# Minibinder design against an Alteromonas LexA family protein

Target, a LexA family protein from Alteromonas: MLKVLKLKIQAGIVGFESPASGYVEQSINLDSLLIDKPAATFIGLAQGNSMVGDGIFDGDLLIISRSEPIKDNAVVVCAVGGEFVCKRLDMRNRRLLSSSPDYPPYQISDADDFTIEGTVIRSVRLFKPLNIQ

Starting binder: QFPPEFTPSEIEDLLRRSREQNRRRRAGAPSPGDQFILLVPVAADDDSGESPLIRALRAIQALQ

The two are predicted to dock like this:
Amino acid sequence: MLKVLKLKIQAGIVGFESPASGYVEQSINLDSLLIDKPAATFIGLAQGNSMVGDGIFDGDLLIISRSEPIKDNAVVVCAVGGEFVCKRLDMRNRRLLSSSPDYPPYQISDADDFTIEGTVIRSVRLFKPLNIQ
Amino acid sequence: QFPPEFTPSEIEDLLRRSREQNRRRRAGAPSPGDQFILLVPVAADDDSGESPLIRALRAIQALQ
Repeated sequence: MLKVLKLKIQAGIVGFESPASGYVEQSINLDSLLIDKPAATFIGLAQGNSMVGDGIFDGDLLIISRSEPIKDNAVVVCAVGGEFVCKRLDMRNRRLLSSSPDYPPYQISDADDFTIEGTVIRSVRLFKPLNIQ
Repeated sequence: QFPPEFTPSEIEDLLRRSREQNRRRRAGAPSPGDQFILLVPVAADDDSGESPLIRALRAIQALQ
């Protein structure tokens, strides 16, 4: 259960800093914390619960990287039959796995319309729907 | 390994596919019971000054 916060970190390198500074305000830029390479990153909204064993629930935001190396057992976003889905990758057995007992493994075939779009590197739990104006 | 950066045509294609996927879900098309992902790229190289993350989140909100 996570919240998305917009924070800024201010470094006093530019401009004058008071010698008596006890700055009471800090800000952190979540873009910088969550996104390594914006030009190679997706944001995803998860729909469904087949990945709850990996801590991904309906309504979560996912940070998905195209630049992250694909490793065995990574959580990936794929295009399968024109749909974007989240799965755990089993490279050894060429399968796409869910992390829920109700969803059987999917065997990858060379005839399938299958593309790995990226690796899930972070997830963010939203307790309250987004309302960005 | 993936190409690291999106081209403009890839961005447009991904947004089109995400809109179509969302349309099917809202119309009640059968879900395979999987974890579908409504997907938007962050990386519009946009000189608006707005945070790329905020633009992506706004795009997700608009697709809902």

All structures and binding outcomes here are computed predictions, with no experimental backing.

## The start of the binder's strand

Consider Q35Y. The binder's Q35 lies against target G48, M51 and C86 and hydrogen bonds with the backbone there and at S50. Relative to the starting binder, predicted affinity is raised. The tyrosine gives up those hydrogen bonds, forms one to the backbone of target F57, and extends its contacts to A46, Q47 and I56. A ring with a polar tip probably suits this partly hydrophobic patch. Q35Y becomes the incumbent, the best design so far.

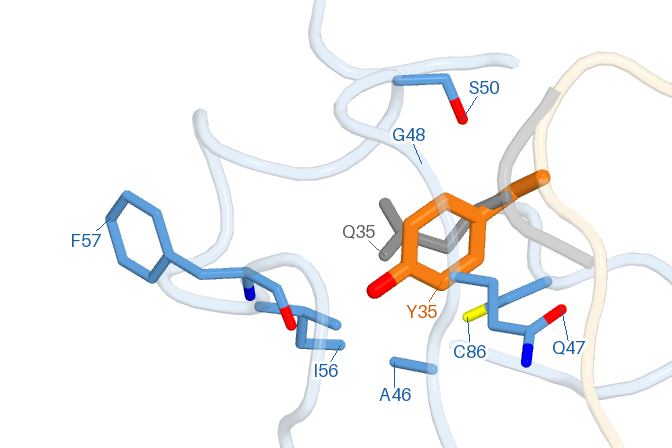
Q35Y near target A46, Q47, G48, I56, F57 and C86, with the old side chain gray, the new one orange and target residues blue. Each close-up shows one of several predicted models, with close polar atoms joined by dashes; some don't hold up in repeat predictions, and the text doesn't count them.

The next design adds R26K+F36V. Binder R26, in the first helix, has no steady target contact, while F36 rests on target Q47 and pairs with its backbone. Given these mutations, the design is expected to surpass the incumbent in binding, and both are carried forward.

K26 also makes no steady contact. V36 pairs with the backbone of target F84 and nestles among L62, V77, F84, V85 and C86, a pocket that binder I37 held at the start. The strand appears to have slipped by one residue, and binder I11 and L15 now reach target F42. A small, branched side chain fitting the pocket is a plausible explanation, although neither mutation is tested alone.

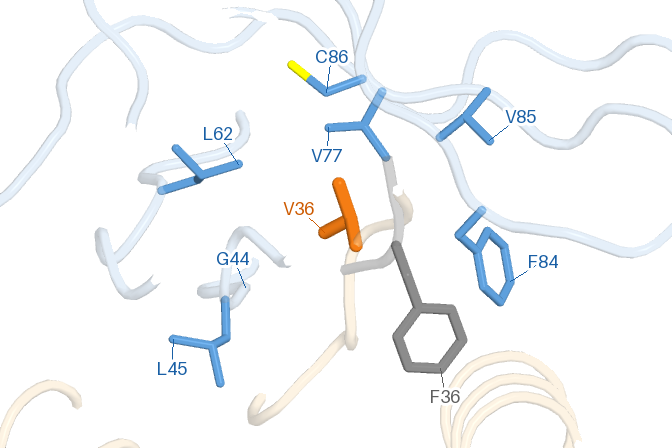
F36V with target L62, V77, F84, V85 and C86.

## Around target F42

L39N changes a binder strand residue that touches target G44 and L45 and forms a backbone hydrogen bond with I43. In the model, it appears strongly detrimental to binding. Asparagine loses these interactions and touches only target F42, from which binder I11 and L15 withdraw. A short polar side chain is probably a poor substitute for leucine on this nonpolar surface.

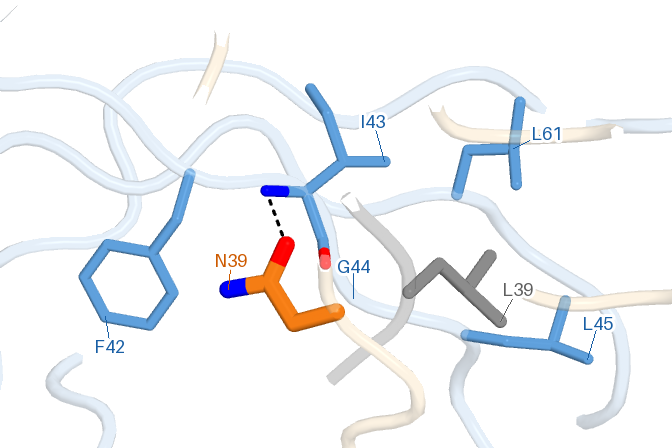
L39N with target F42, I43, G44 and L45.

L38Y alters the neighboring binder leucine, which sits against target F42 and F84. The mutation is predicted to weaken binding greatly. Tyrosine only grazes target I43, G44 and L45, and binder I11, L15 and S18 lose their hold on the two phenylalanines. The ring may be too bulky for the space where the binder's helix and strand meet the target.

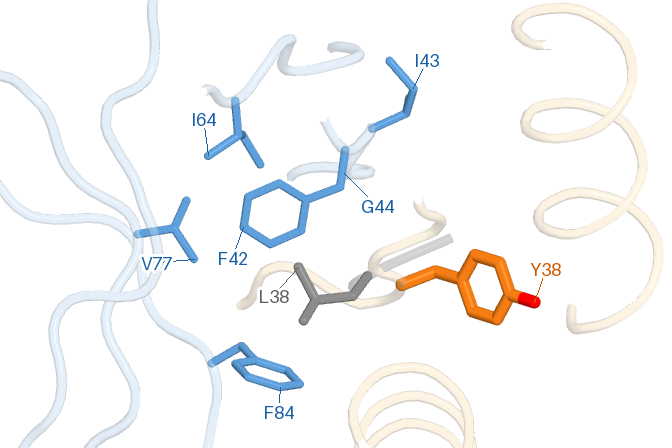
L38Y with target F42, I43, G44 and F84.

F6M lies in the binder's N-terminal loop, where F6 contacts target A40, T41, F42 and R66 and makes a backbone hydrogen bond with A39. In silico, affinity declines relative to the incumbent. Methionine still reaches A40, F42 and R66, but loses T41 and the hydrogen bond. A flexible chain likely anchors the loop less firmly than a flat ring.

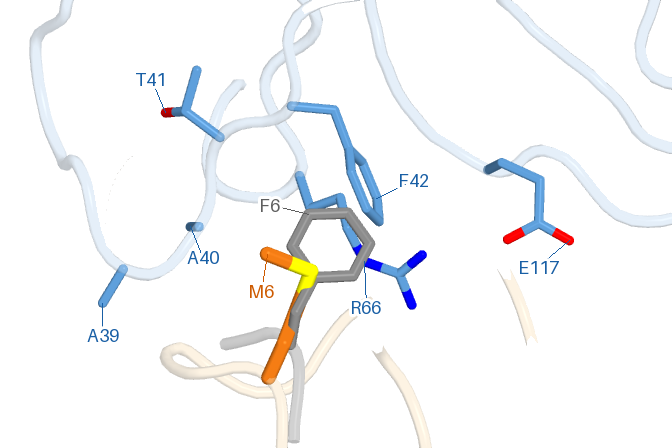
F6M with target A39, A40, T41, F42 and R66.

L39Y returns to the binder leucine that touches target G44 and L45 and pairs with I43. The computed call on binding is unfavorable. Tyrosine merely brushes target F42 and I43, the backbone pairing disappears, and binder I11 and L15 again leave F42. Together with L39N, this suggests that the position depends on leucine's size and shape as well as its hydrophobicity.

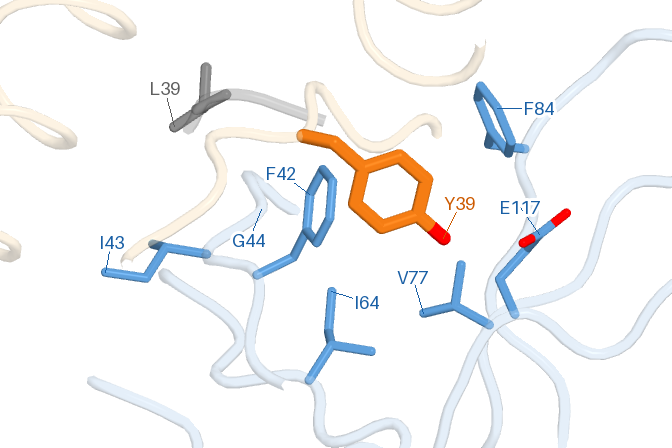
L39Y with target F42, I43, G44 and F84.

Consider F6L, another replacement for the binder ring that spans target A40, T41, F42 and R66. Predicted affinity is lowered relative to the incumbent. Leucine keeps the backbone bond to target A39 and the contacts with F42 and R66, but misses A40 and T41. Since methionine and leucine both cover less of this patch, the breadth of the aromatic ring seems to matter.

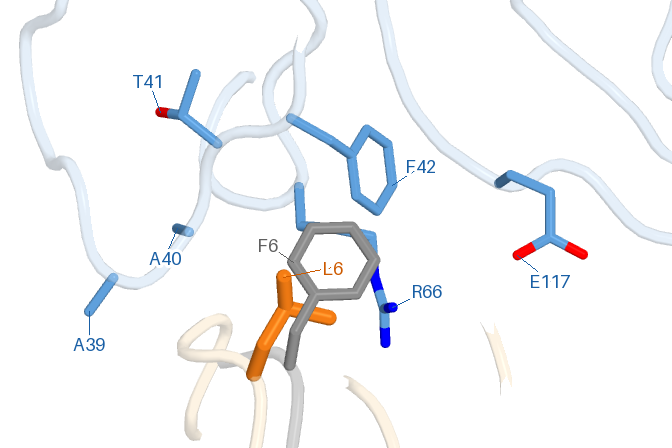
F6L with target A39, A40, T41, F42 and R66.

P41E replaces a proline at the end of the binder's strand, resting on target F42. Given this mutation, the design is expected to fall short of the incumbent in binding. Glutamate still touches F42 but gains no salt bridge, while binder I11 loses target F42 and binder V36 loses target F84. Proline's rigidity may help position the strand, and a charge is probably unwelcome beside the ring.

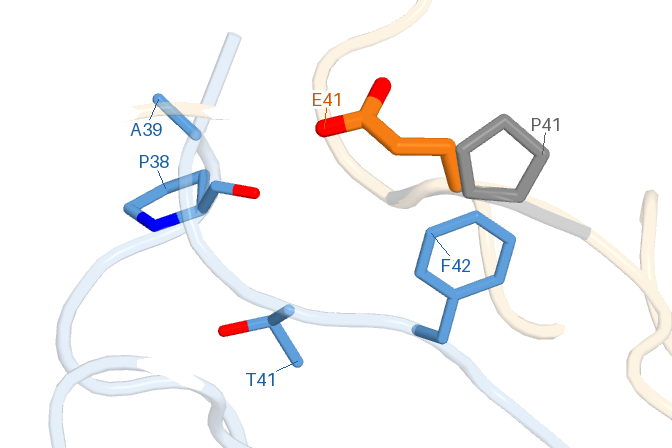
P41E with target P38, A39, T41 and F42.

## The binder's helices and N-terminal loop

I54S falls in the binder's second helix, where I54 has no steady target contact in the incumbent. The mutation appears detrimental to predicted binding. Serine makes only a glancing contact with target I132, so the contacts do not explain the result. One possibility is that serine supports the helix less well.

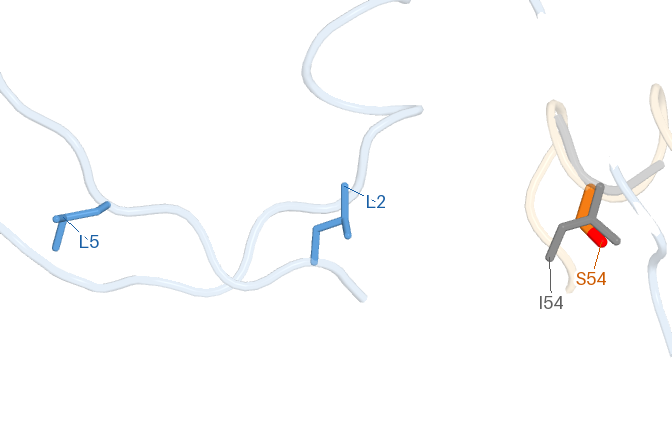
I54S with target L2 and L5.

E5K reverses the charge of a binder loop residue that touches target A39. It is predicted to weaken binding sharply. Lysine retains that contact, and although binder R24 loses a hydrogen bond to target G82, the contacts offer no clear explanation. Repulsion from target K37 and R66, which lie in this region, may contribute.

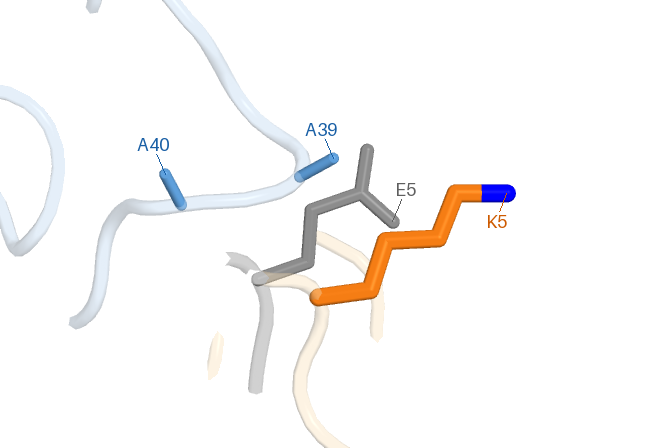
E5K with target A39 and A40.

L14R is in the binder's first helix, where L14 leans on target F42 and F84. In silico, affinity falls below the incumbent's. Arginine reaches both rings and adds a salt bridge to target E117, while binder R24, P32 and V40 lose contacts elsewhere. The new ion pair probably cannot repay the cost of putting a charge into a hydrophobic cluster.

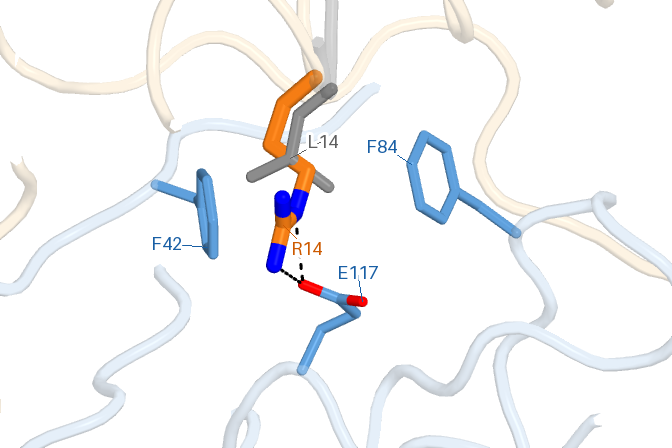
L14R with target F42, F84 and E117.

## The loops and the flanks of the strand

V42A shortens a binder residue just past the strand. V42 contacts target I35, P38, T41 and I43 and pairs with the backbone of T41. The computed call on binding is favorable, and V42A joins the incumbent. Alanine keeps all of this except the I43 contact, and binder P52 now reaches target I35. The smaller side chain may let the loop and second helix settle closer to the target.

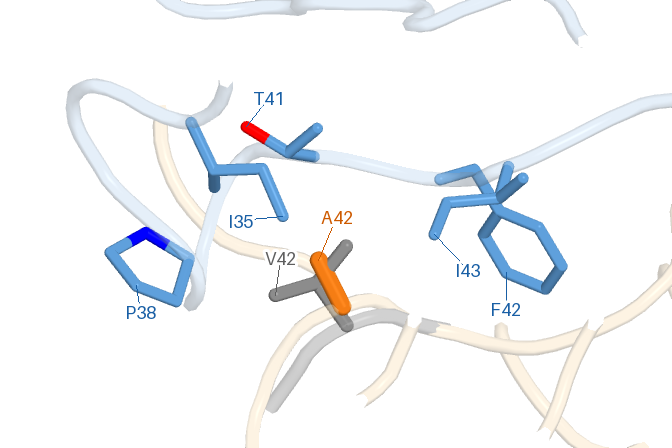
V42A with target I35, P38, T41 and I43.

Consider P4D, at a binder loop position that only skims target A40 and R66. Predicted affinity is neither appreciably raised nor lowered, so the incumbent stays. Aspartate forms a salt bridge with target K37 and touches S67. At the edge of the interface, competition from water may leave such a pair worth little.

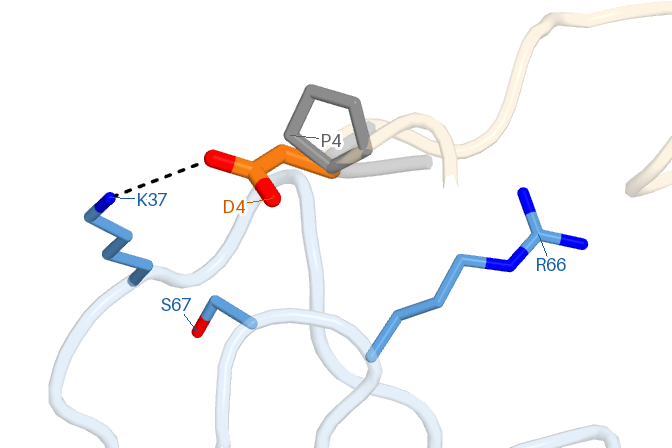
P4D with target K37, R66 and S67.

Y35R revisits binder position 35, whose tyrosine has rested on target Q47 and paired with its backbone since the strand shifted. The design is expected to roughly equal the incumbent in binding and is not carried forward. Arginine preserves the pairing and trades the side-chain contact with Q47 for a salt bridge to target E83. In this register, the backbone may matter more than the side chain.

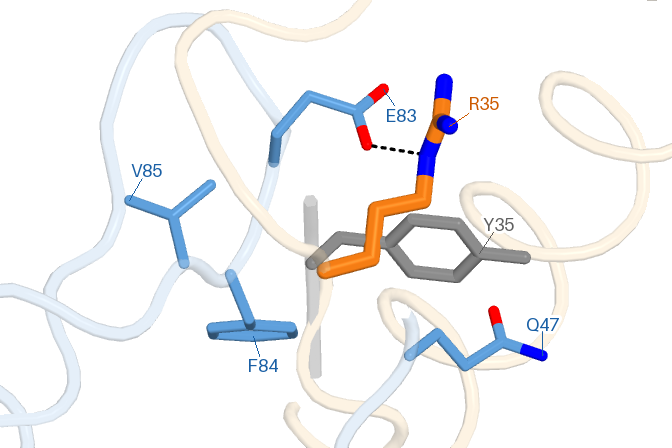
Y35R with target Q47, E83, F84 and V85.

P32L+A42V changes both binder loops flanking the strand. P32 touches target E83, and A42 sits against target I35, P38 and T41. In the model, the pair appears severely detrimental to binding. L32 touches target V80 and hydrogen bonds to E83 through its backbone. V42 regains target I43, but binder V40 loses that residue and binder A43 loses its backbone bond to target P38. Valine may crowd the loop, though this design alone cannot separate the mutations.

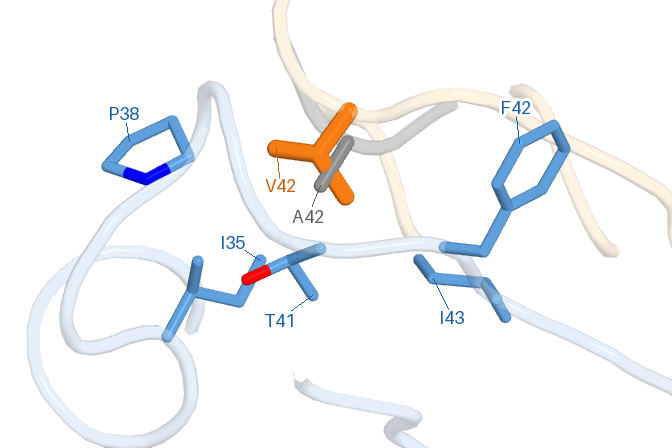
A42V with target I35, P38, T41 and I43.

P32L by itself replaces the same binder proline beside target E83. It is predicted to leave binding about unchanged, and the incumbent stays. Leucine has only a faint contact with E83, which suggests a tolerant position. The previous loss therefore points to A42V, possibly aggravated by the combination, in agreement with the predicted gain from V42A.

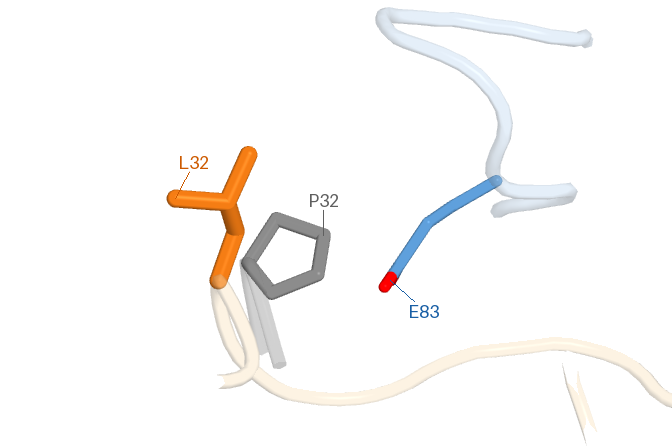
P32L with target E83.

## The resulting binder

The best design carries R26K+Q35Y+F36V+V42A. It is predicted to bind far better than the starting binder, and its interface is modelled with confidence.

Final binder: QFPPEFTPSEIEDLLRRSREQNRRRKAGAPSPGDYVILLVPAAADDDSGESPLIRALRAIQALQ

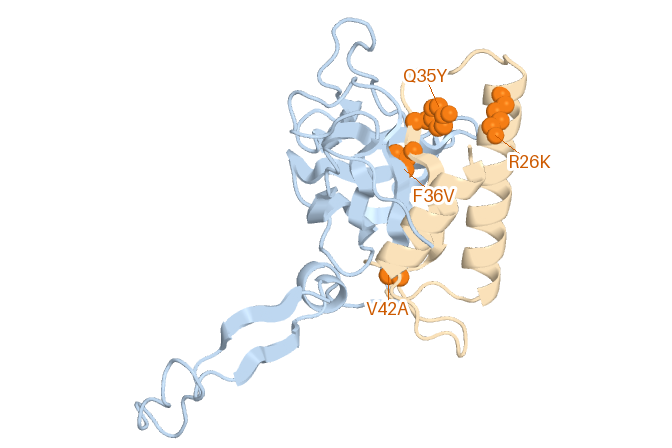
The final complex, with the target pale blue, the binder pale orange and side chains that differ from the start as orange spheres.

## What this target wants

The predictions favor a binder strand that pairs with the target backbone at I43, L45, Q47 and F84. They favor valine at binder position 36, in the pocket lined by target L62, V77 and C86, although that mutation arrives together with R26K. Leucine is preferred at binder 38 and 39, with proline at 41 and a small alanine at 42. Binder 35 accepts tyrosine or arginine once the strand has shifted.

Target F42 and F84 form the hydrophobic center, covered by binder L38 and by I11, L14 and L15 of the first helix. Beside it, the models prefer an aromatic ring at binder 6 and glutamate over lysine at 5. The second helix extends the interface to target I43, L45 and I132, and isoleucine fares better than serine at binder 54.

The predictions disfavor tyrosine at binder 38 or 39, asparagine at 39, valine at 42, and the charges tried at 14 and 41. New salt bridges from binder 4, 14 and 35 bring no predicted gain, so the models favor preserving backbone pairing and a close hydrophobic fit over adding ion pairs.